Scientist: The target is the GCN5-related N-acetyltransferase from Terriglobus saanensis, possibly just one domain of it.
Target sequence: MIRRAVLGDIEAMRELATEAKEAPHWLEADYRALVEVGVSGVAEIEGVLAGFICGRVLLPGLEAELESIVVAKKYRRQGVGKALSDWLLHAIAAKEVRLEVRESNAAARSMYRAMGFEDVGLRRGYYSQPVEDAILMLRTDVSR
Starting binder, a 69-residue minibinder: SLADLNAEELRERYPDAVSVPLSAADEYLARLLADRDVEVFAVDLRGSGRYNYYAYVVDGKVYLRRIRQ

Backbone model:
């Protein structure tokens, strides 16, 4: 079941992110911001948090940003990622959704392309530790 | 909640917040919001002693963007 994240979910979300190599190294305050101001959802299976997705509205109805999607290893390839993505895209109802991803992160880029994102740009030296370029990706909602 | 603050309330909750020009925070949003009444603040949401988010106040709602780098 996909539901909106609440502050009580933050500890479990952070634990999942620790287990995922590709997850951002966010502090508790960052998660609080995404839950309190952003649009964040969790996938719960039999009382266990199977994954989460975090987004941020930049311009209501027009622009949003996907910040992170994490699926627990045990629950991968069971449709959790797609369910989280569909939930987020419906919940923010933005015409355009953007993200940044490390150029070397082929797995994440492949997943985002499957979600309908396309490469639209590059920001040189965007990431640190190590320094790396970011690929900018965009998904446009063409619904009527 | 933080999402429902106006500019005055945001400054009360984050007294170290500073006003910044919209164009300095994000040139793209500055073009999209050029005809809107928008106040932007740099805020320290992490309690780190440094600014780590831009808070955009638009029509009594707060939107956040993490400061790059």
Every verdict on binding here is a prediction, resting on how well a computed model of the interface rates; the structures are modelled too, and nothing has been measured. The first candidate is Y28D/L45F/V62K/L64V. Tyr28 is in the binder's helix 2, Leu45 in a loop, and Val62 and Leu64 in strand 3. What happens?

Colleague: The model doesn't settle on how the starting binder sits, so the old residues have no contacts we can trust. The candidate ranks lower than the start, which remains the working design. Its own placement is just as unsettled, so the contacts offer no explanation.

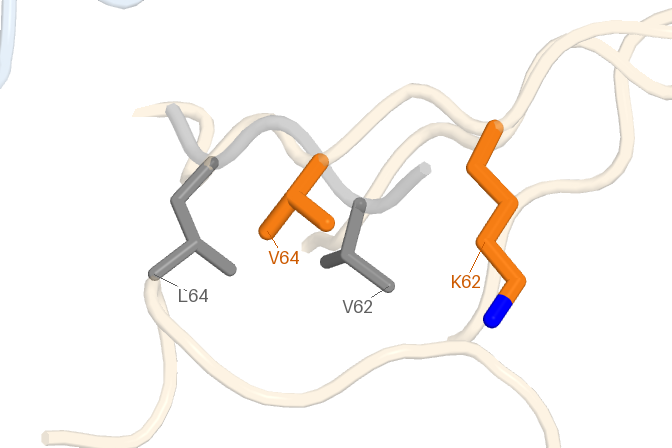
L64V and V62K in close-up, with the old side chains gray, the new ones orange and the old binder laid onto the new pose; target residues would be blue, but none is close enough to be drawn. In every panel, a dashed line is a polar contact in that particular model; the text follows the consensus of the predictions, so the two can differ.

Scientist: Next is L2H/R46E/Q69W, with all three residues in binder loops.

Colleague: The old residues still have no dependable contacts. This candidate also ranks lower, and the start stays in place. R46E reverses a charge, but without a settled pose I can't say what that charge would face.

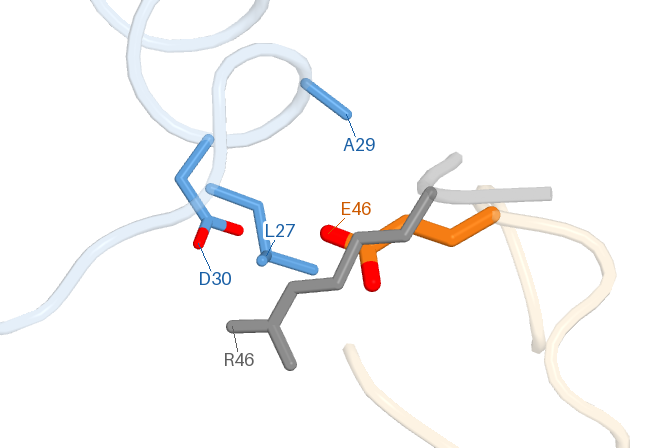
R46E in close-up, with the target's Leu27, Ala29 and Asp30.

Scientist: And A24V/L32V/Y56F? Ala24 is in a loop, Leu32 in helix 2 and Tyr56 in strand 2.

Colleague: Again there are no reliable contacts to start from. The candidate comes out roughly level with the working design, so nothing is carried forward. All three are modest changes in size or polarity, and the model places neither version with confidence.

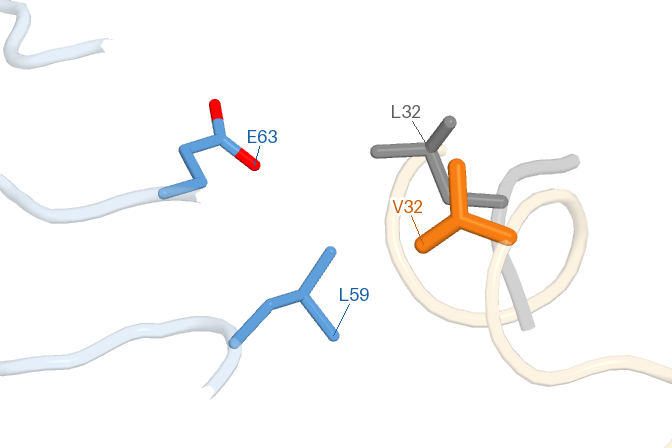
L32V in close-up, with the target's Leu59 and Glu63.

Scientist: Now L22A/L32R/R66P: a loop residue, a helix 2 residue and a strand 3 residue.

Colleague: The old side chains have no readable contacts here either. This one ranks far higher and becomes the working design, carrying all three mutations, and the model now commits to a pose. Arg32 lies against the target's Leu59 and forms a salt bridge with its Glu63. Pro66 sits against the target's Arg56, while Ala22 has no lasting contact. Opposite charges at Arg32 and Glu63 probably help, but the mutations arrive together, so none can claim the gain.

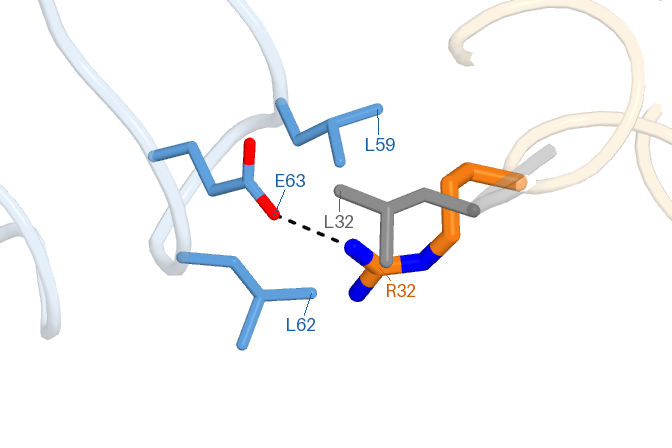
L32R in close-up, with the target's Leu59, Leu62 and Glu63.

Scientist: With contacts to read, what about L29F/R32N/Y63F/L64A? The first two are in helix 2, the others in strand 3.

Colleague: Leu29 touches the target's Leu59, and Arg32 has the contacts just described. Tyr63 rests on the target's Val57 and Pro60. Leu64 nestles against its Ala33 and Val37, and its backbone hydrogen-bonds to Arg56. The candidate ranks far lower, and the model loses its hold on the pose. One likely factor is that Asn32 has no charge with which to answer Glu63, though the four changes can't be separated.

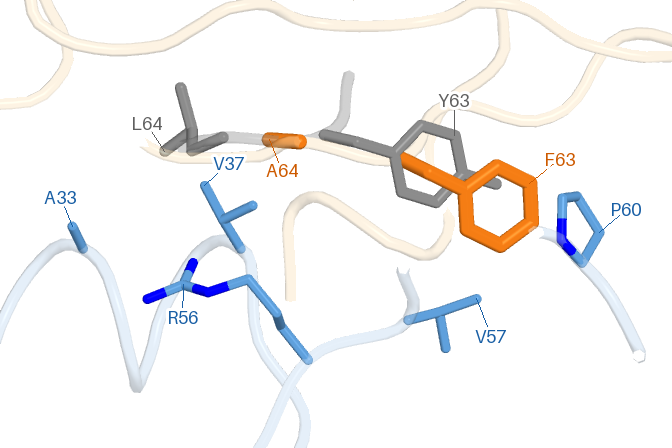
L64A and Y63F in close-up, with the target's Ala33, Val37, Arg56, Val57 and Pro60.

Scientist: L2F/A3L/R46F, all in loops?

Colleague: Leu2 and Ala3 both lean on the target's Val37. Arg46 lies along its Leu27 and Asp30, with a salt bridge to Asp30. The prediction drops a long way, so the working design is unchanged. No trustworthy pose remains to show new contacts. Phe46 is bulky but uncharged, so it can't replace that salt bridge, which may be part of the trouble.

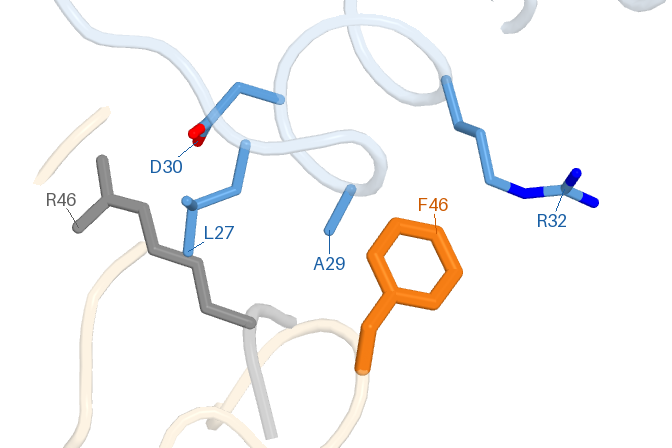
R46F in close-up, with the variant laid onto the earlier design's pose and the target's Leu27, Ala29, Asp30 and Arg32 among the residues shown.

Scientist: Then R46V/L64S/P66W, one loop residue and two in strand 3.

Colleague: Arg46 holds Asp30 as before, Leu64 fills the spot by Ala33 and Val37, and Pro66 touches Arg56. This candidate falls far below the working design, again without a dependable pose. Ser64 is small and polar where the target offers nonpolar Ala33 and Val37, a plausible cost on top of the missing charge at 46.

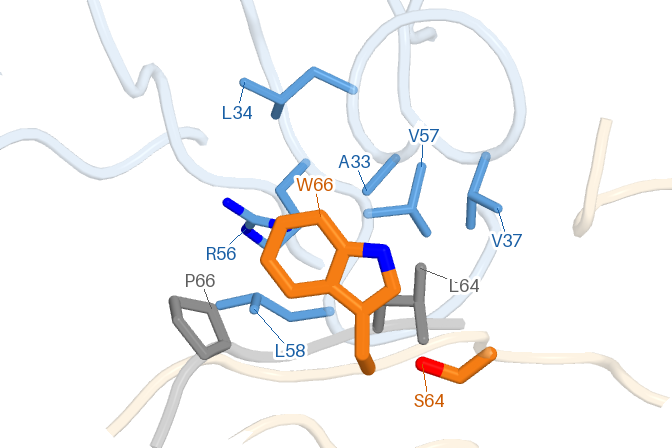
L64S and P66W in close-up, with the variant laid onto the earlier design's pose and the target's Ala33, Val37, Arg56, Val57 and Leu58 among the residues shown.

Scientist: R32W/R46Y/R65M swaps three arginines, in helix 2, a loop and strand 3.

Colleague: Arg32 pairs with the target's Glu63, Arg46 pairs with its Asp30, and Arg65 rests on its Leu58. Replacing them sends the ranking far lower, and the pose is lost. The binder gives up three positive charges near an acidic stretch of target, which probably matters, though which loss weighs most is unknown.

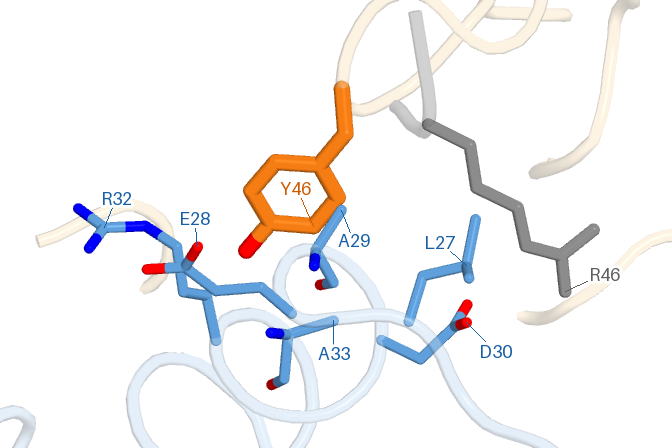
R46Y in close-up, with the variant laid onto the earlier design's pose and the target's Leu27, Ala29, Asp30 and Ala33 among the residues shown.

Scientist: What about Y28F/R32K/Y53V? Positions 28 and 32 are in helix 2, and 53 is in strand 2.

Colleague: Tyr28 hydrogen-bonds to the target's Glu63 and lies against it. Arg32 bridges to the same glutamate. Tyr53 hydrogen-bonds to Asp30 and touches Ala33. The candidate ranks far lower, with no pose to rely on. Lys32 keeps the positive charge, so charge at 32 isn't enough to rescue this combination. Neither Phe28 nor Val53 has a side chain able to hydrogen-bond, which may be the larger problem.

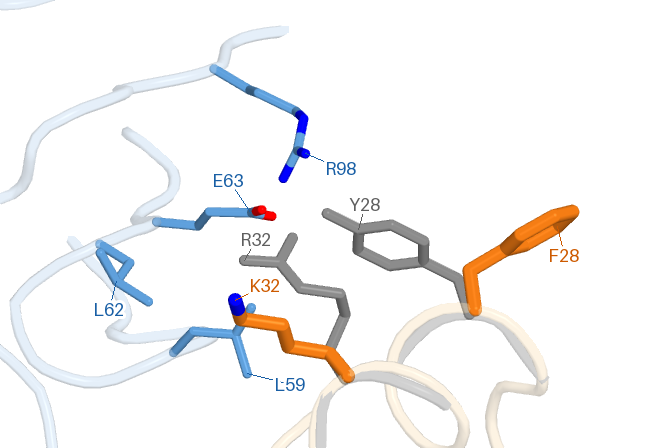
R32K and Y28F in close-up, with the variant laid onto the earlier design's pose and the target's Leu59, Leu62, Glu63 and Arg98.

Scientist: L2M/V18E/V62L: two loop positions and one in strand 3.

Colleague: Leu2 touches the target's Val37, Val18 has no steady contact, and Val62 only grazes Val37. This candidate ranks higher, so M2, E18 and L62 join the working design. Met2 now reaches both Glu36 and Val37, Glu18 still touches nothing steadily, and Leu62 grazes Val37 as before. Elsewhere, binder Arg68 loses a salt bridge with the target's Glu65. Methionine's longer side chain may explain the wider contact at position 2, but the contacts don't fully account for the gain.

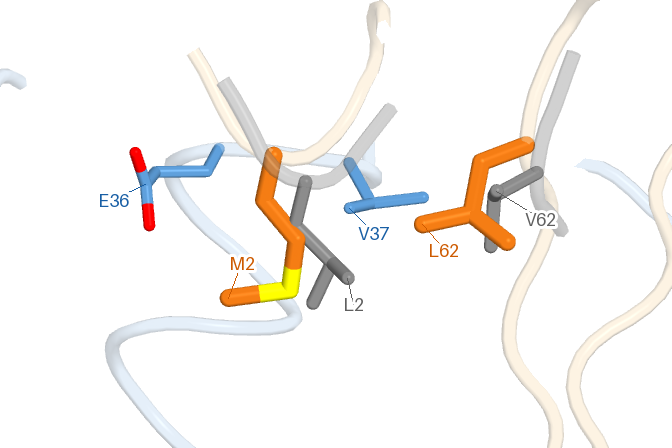
L2M and V62L in close-up, with the target's Glu36 and Val37.

Scientist: From there, M2N/Y28L/L64T, in a loop, helix 2 and strand 3.

Colleague: Met2 covers Glu36 and Val37, Tyr28 hydrogen-bonds to Glu63, and Leu64 sits on Ala33 and Val37. The candidate ranks lower, and the working design stands. Asn2 loses its steady contact, and Leu28 moves onto the target's Leu58. Thr64 hydrogen-bonds to Arg56 through both backbone and side chain but gives up Ala33 and Val37. Binder Arg32 gains a salt bridge with the target's Glu96, yet that doesn't offset the rest. Threonine's smaller, more polar side chain seems a poorer match for that nonpolar pair.

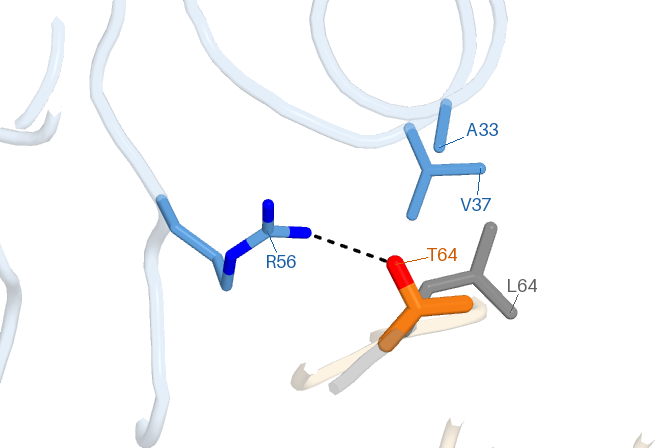
L64T in close-up, with the target's Ala33, Val37 and Arg56.

Scientist: S19E/D35G/A42R/V58L? Ser19 and Asp35 are in loops, Ala42 in strand 1 and Val58 in strand 2.

Colleague: None of the four old residues has a steady target contact. The prediction ranks this candidate higher, and all four mutations are carried forward. Binder Leu58 now lightly touches the target's Leu58, Leu59 and Pro60, while the other three new residues still make no steady contact. Tyr28 shifts from Glu63 to the target's Leu58, and Arg32 also reaches that leucine. Leucine's larger nonpolar side chain may help at 58, but the combination doesn't isolate it.

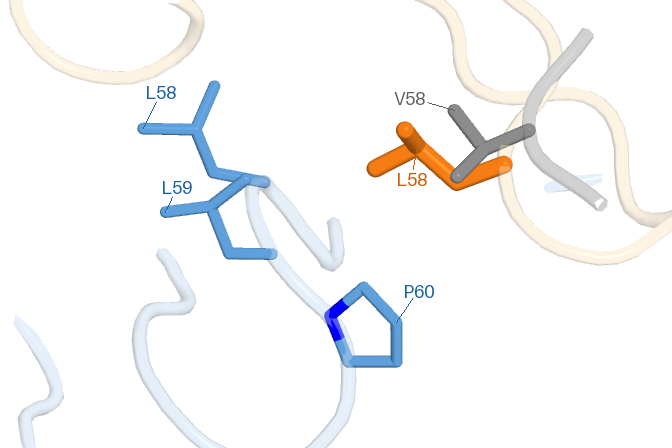
V58L in close-up, with the target's Leu58, Leu59 and Pro60.

Scientist: S1Q/P21D/R46D, all loop positions?

Colleague: Ser1 grazes Glu36, Pro21 touches nothing steadily, and Arg46 has its salt bridge with Asp30. The ranking is far lower. Asp46 keeps only light contact with the target's Leu27 and Ala29, and Met2 loses Val37. Binder Arg13 picks up a salt bridge with Glu36, without rescuing the candidate. A negative side chain near Asp30 probably meets repulsion instead of attraction.

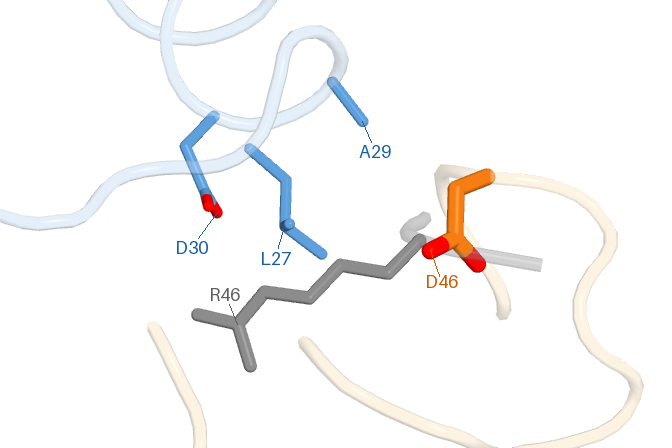
R46D in close-up, with the target's Leu27, Ala29 and Asp30.

Scientist: S1T/R32E/R46Q changes two loop residues and one in helix 2.

Colleague: Ser1 grazes Glu36. Arg32 spans Leu58, Leu59 and Glu63, bridging to Glu63 despite the target's like-charged Arg98 nearby. Arg46 pairs with Asp30. This candidate ranks lower, though not by the widest margin. Thr1 behaves like Ser1, and Gln46 stays on Leu27 and Asp30 with a hydrogen bond to Asp30. Glu32 keeps only Leu59; sharing Glu63's negative charge, it can't form the old salt bridge, a likely cost.

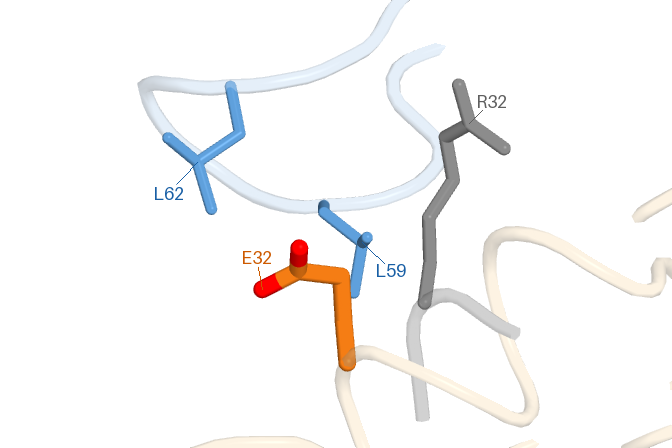
R32E in close-up, with the old binder laid onto the new pose and the target's Leu59 and Leu62.

Scientist: M2L/R46D/Y56F: two loop positions and one in strand 2.

Colleague: Met2 covers Glu36 and Val37, Arg46 bridges to Asp30, and Tyr56's side chain hydrogen-bonds to the backbone of the target's Leu58. The candidate lands far below the working design. Leu2 keeps both of its contacts, so the contacts there don't explain the fall. Asp46 touches only Ala29, and Phe56 has no steady contact. Phenylalanine lacks tyrosine's hydroxyl, so that hydrogen bond is gone, probably adding to the lost salt bridge at 46.

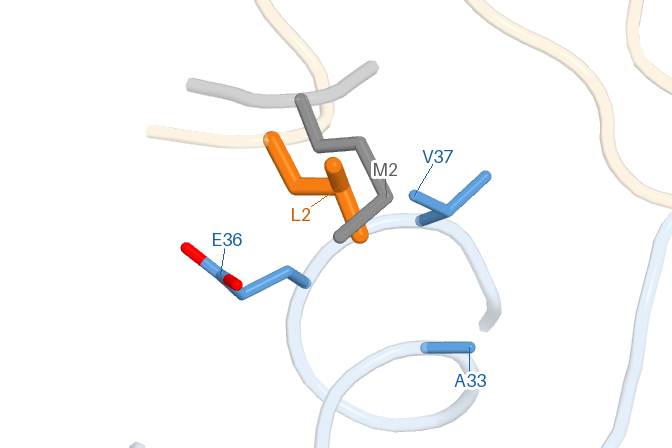
M2L in close-up, with the target's Ala33, Glu36 and Val37.

Scientist: Y63I/R65N/P66Y, three positions in strand 3?

Colleague: Tyr63 rests on Val57 and Pro60, Arg65 forms a salt bridge with the target's Glu65, and Pro66 touches Arg56. The outcome is far lower, and the model no longer gives a dependable pose. Asn65 is neutral and can't pair with Glu65 as arginine does, one plausible reason among three simultaneous changes.

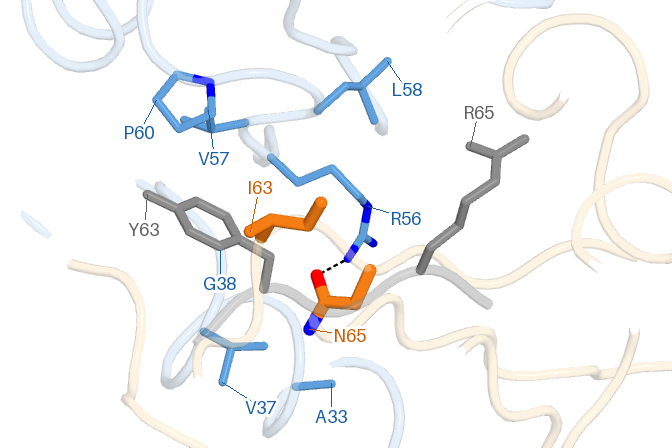
R65N and Y63I in close-up, with the target's Ala33, Val37, Arg56, Val57 and Pro60 among the residues shown.

Scientist: And A3K/R32Y/R46I, with 3 and 46 in loops and 32 in helix 2?

Colleague: Ala3 grazes Glu36 and Val37, while Arg32 and Arg46 hold Glu63 and Asp30. It ranks far lower, and the binder shifts on the target. Lys3 grazes Glu36. Tyr32 gains contacts with Leu59, Pro60 and Leu62, plus a hydrogen bond to Pro60's backbone, while Ile46 only skims Asp30. Tyr53 loses its hydrogen bond to Asp30. New contacts at 32 don't make up for two missing salt bridges, it seems.

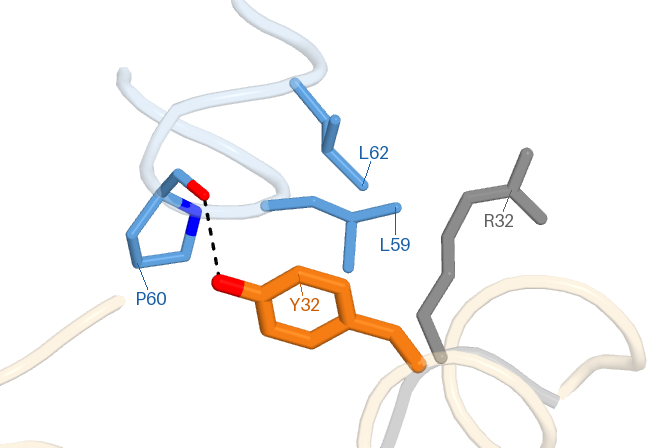
R32Y in close-up, with the old binder laid onto the new pose and the target's Leu59, Pro60 and Leu62.

Scientist: So which design is best overall?

Colleague: The one carrying L2M/V18E/S19E/L22A/L32R/D35G/A42R/V58L/V62L/R66P. It is predicted to rank far above the start, with a confidently modelled interface.
Final design: SMADLNAEELRERYPDAEEVPASAADEYLARRLAGRDVEVFRVDLRGSGRYNYYAYVLDGKLYLRPIRQ

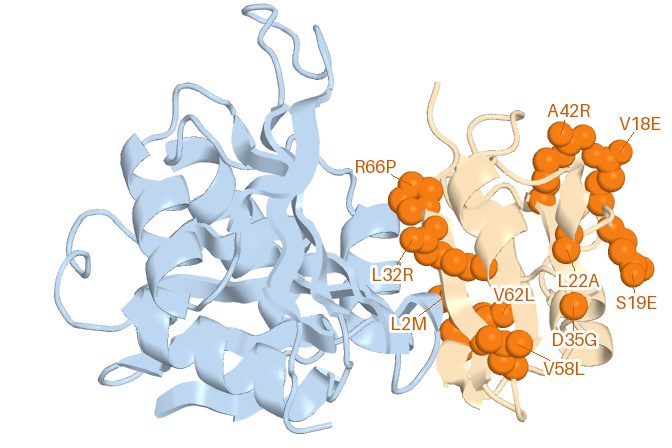
The whole final complex, with the target pale blue, the binder pale orange and the side chains that differ from the start as orange spheres.

Scientist: What does this target want from a binder?

Colleague: The predictions favor positive charge facing its acidic residues. Arg46 answers Asp30, and every replacement tried there, whether nonpolar, aromatic, polar or acidic, appears in a lower-ranked candidate. Arg32 answers Glu63, and its substitutes fare no better, even lysine. Arg65 pairs with Glu65, and Arg68, never varied, pairs with Glu100.

Between those charges, the predictions favor nonpolar bulk. Leu64 suits Ala33 and Val37, while alanine, serine and threonine there all come with lower rankings. Met2 covers Glu36 and Val37, and Tyr63 covers Val57 and Pro60. Tyrosines that can hydrogen-bond also look worth keeping: Tyr53 to Asp30 and Tyr56 to Leu58's backbone. Pro66 against Arg56 belongs to the best design, and neither tryptophan nor tyrosine there appears in a candidate that ranks higher.

What to avoid is acid at 46 or 32, and small or polar side chains at 64. The doubt is that every candidate changes several residues at once, so these are patterns across combinations, not proof for any single position.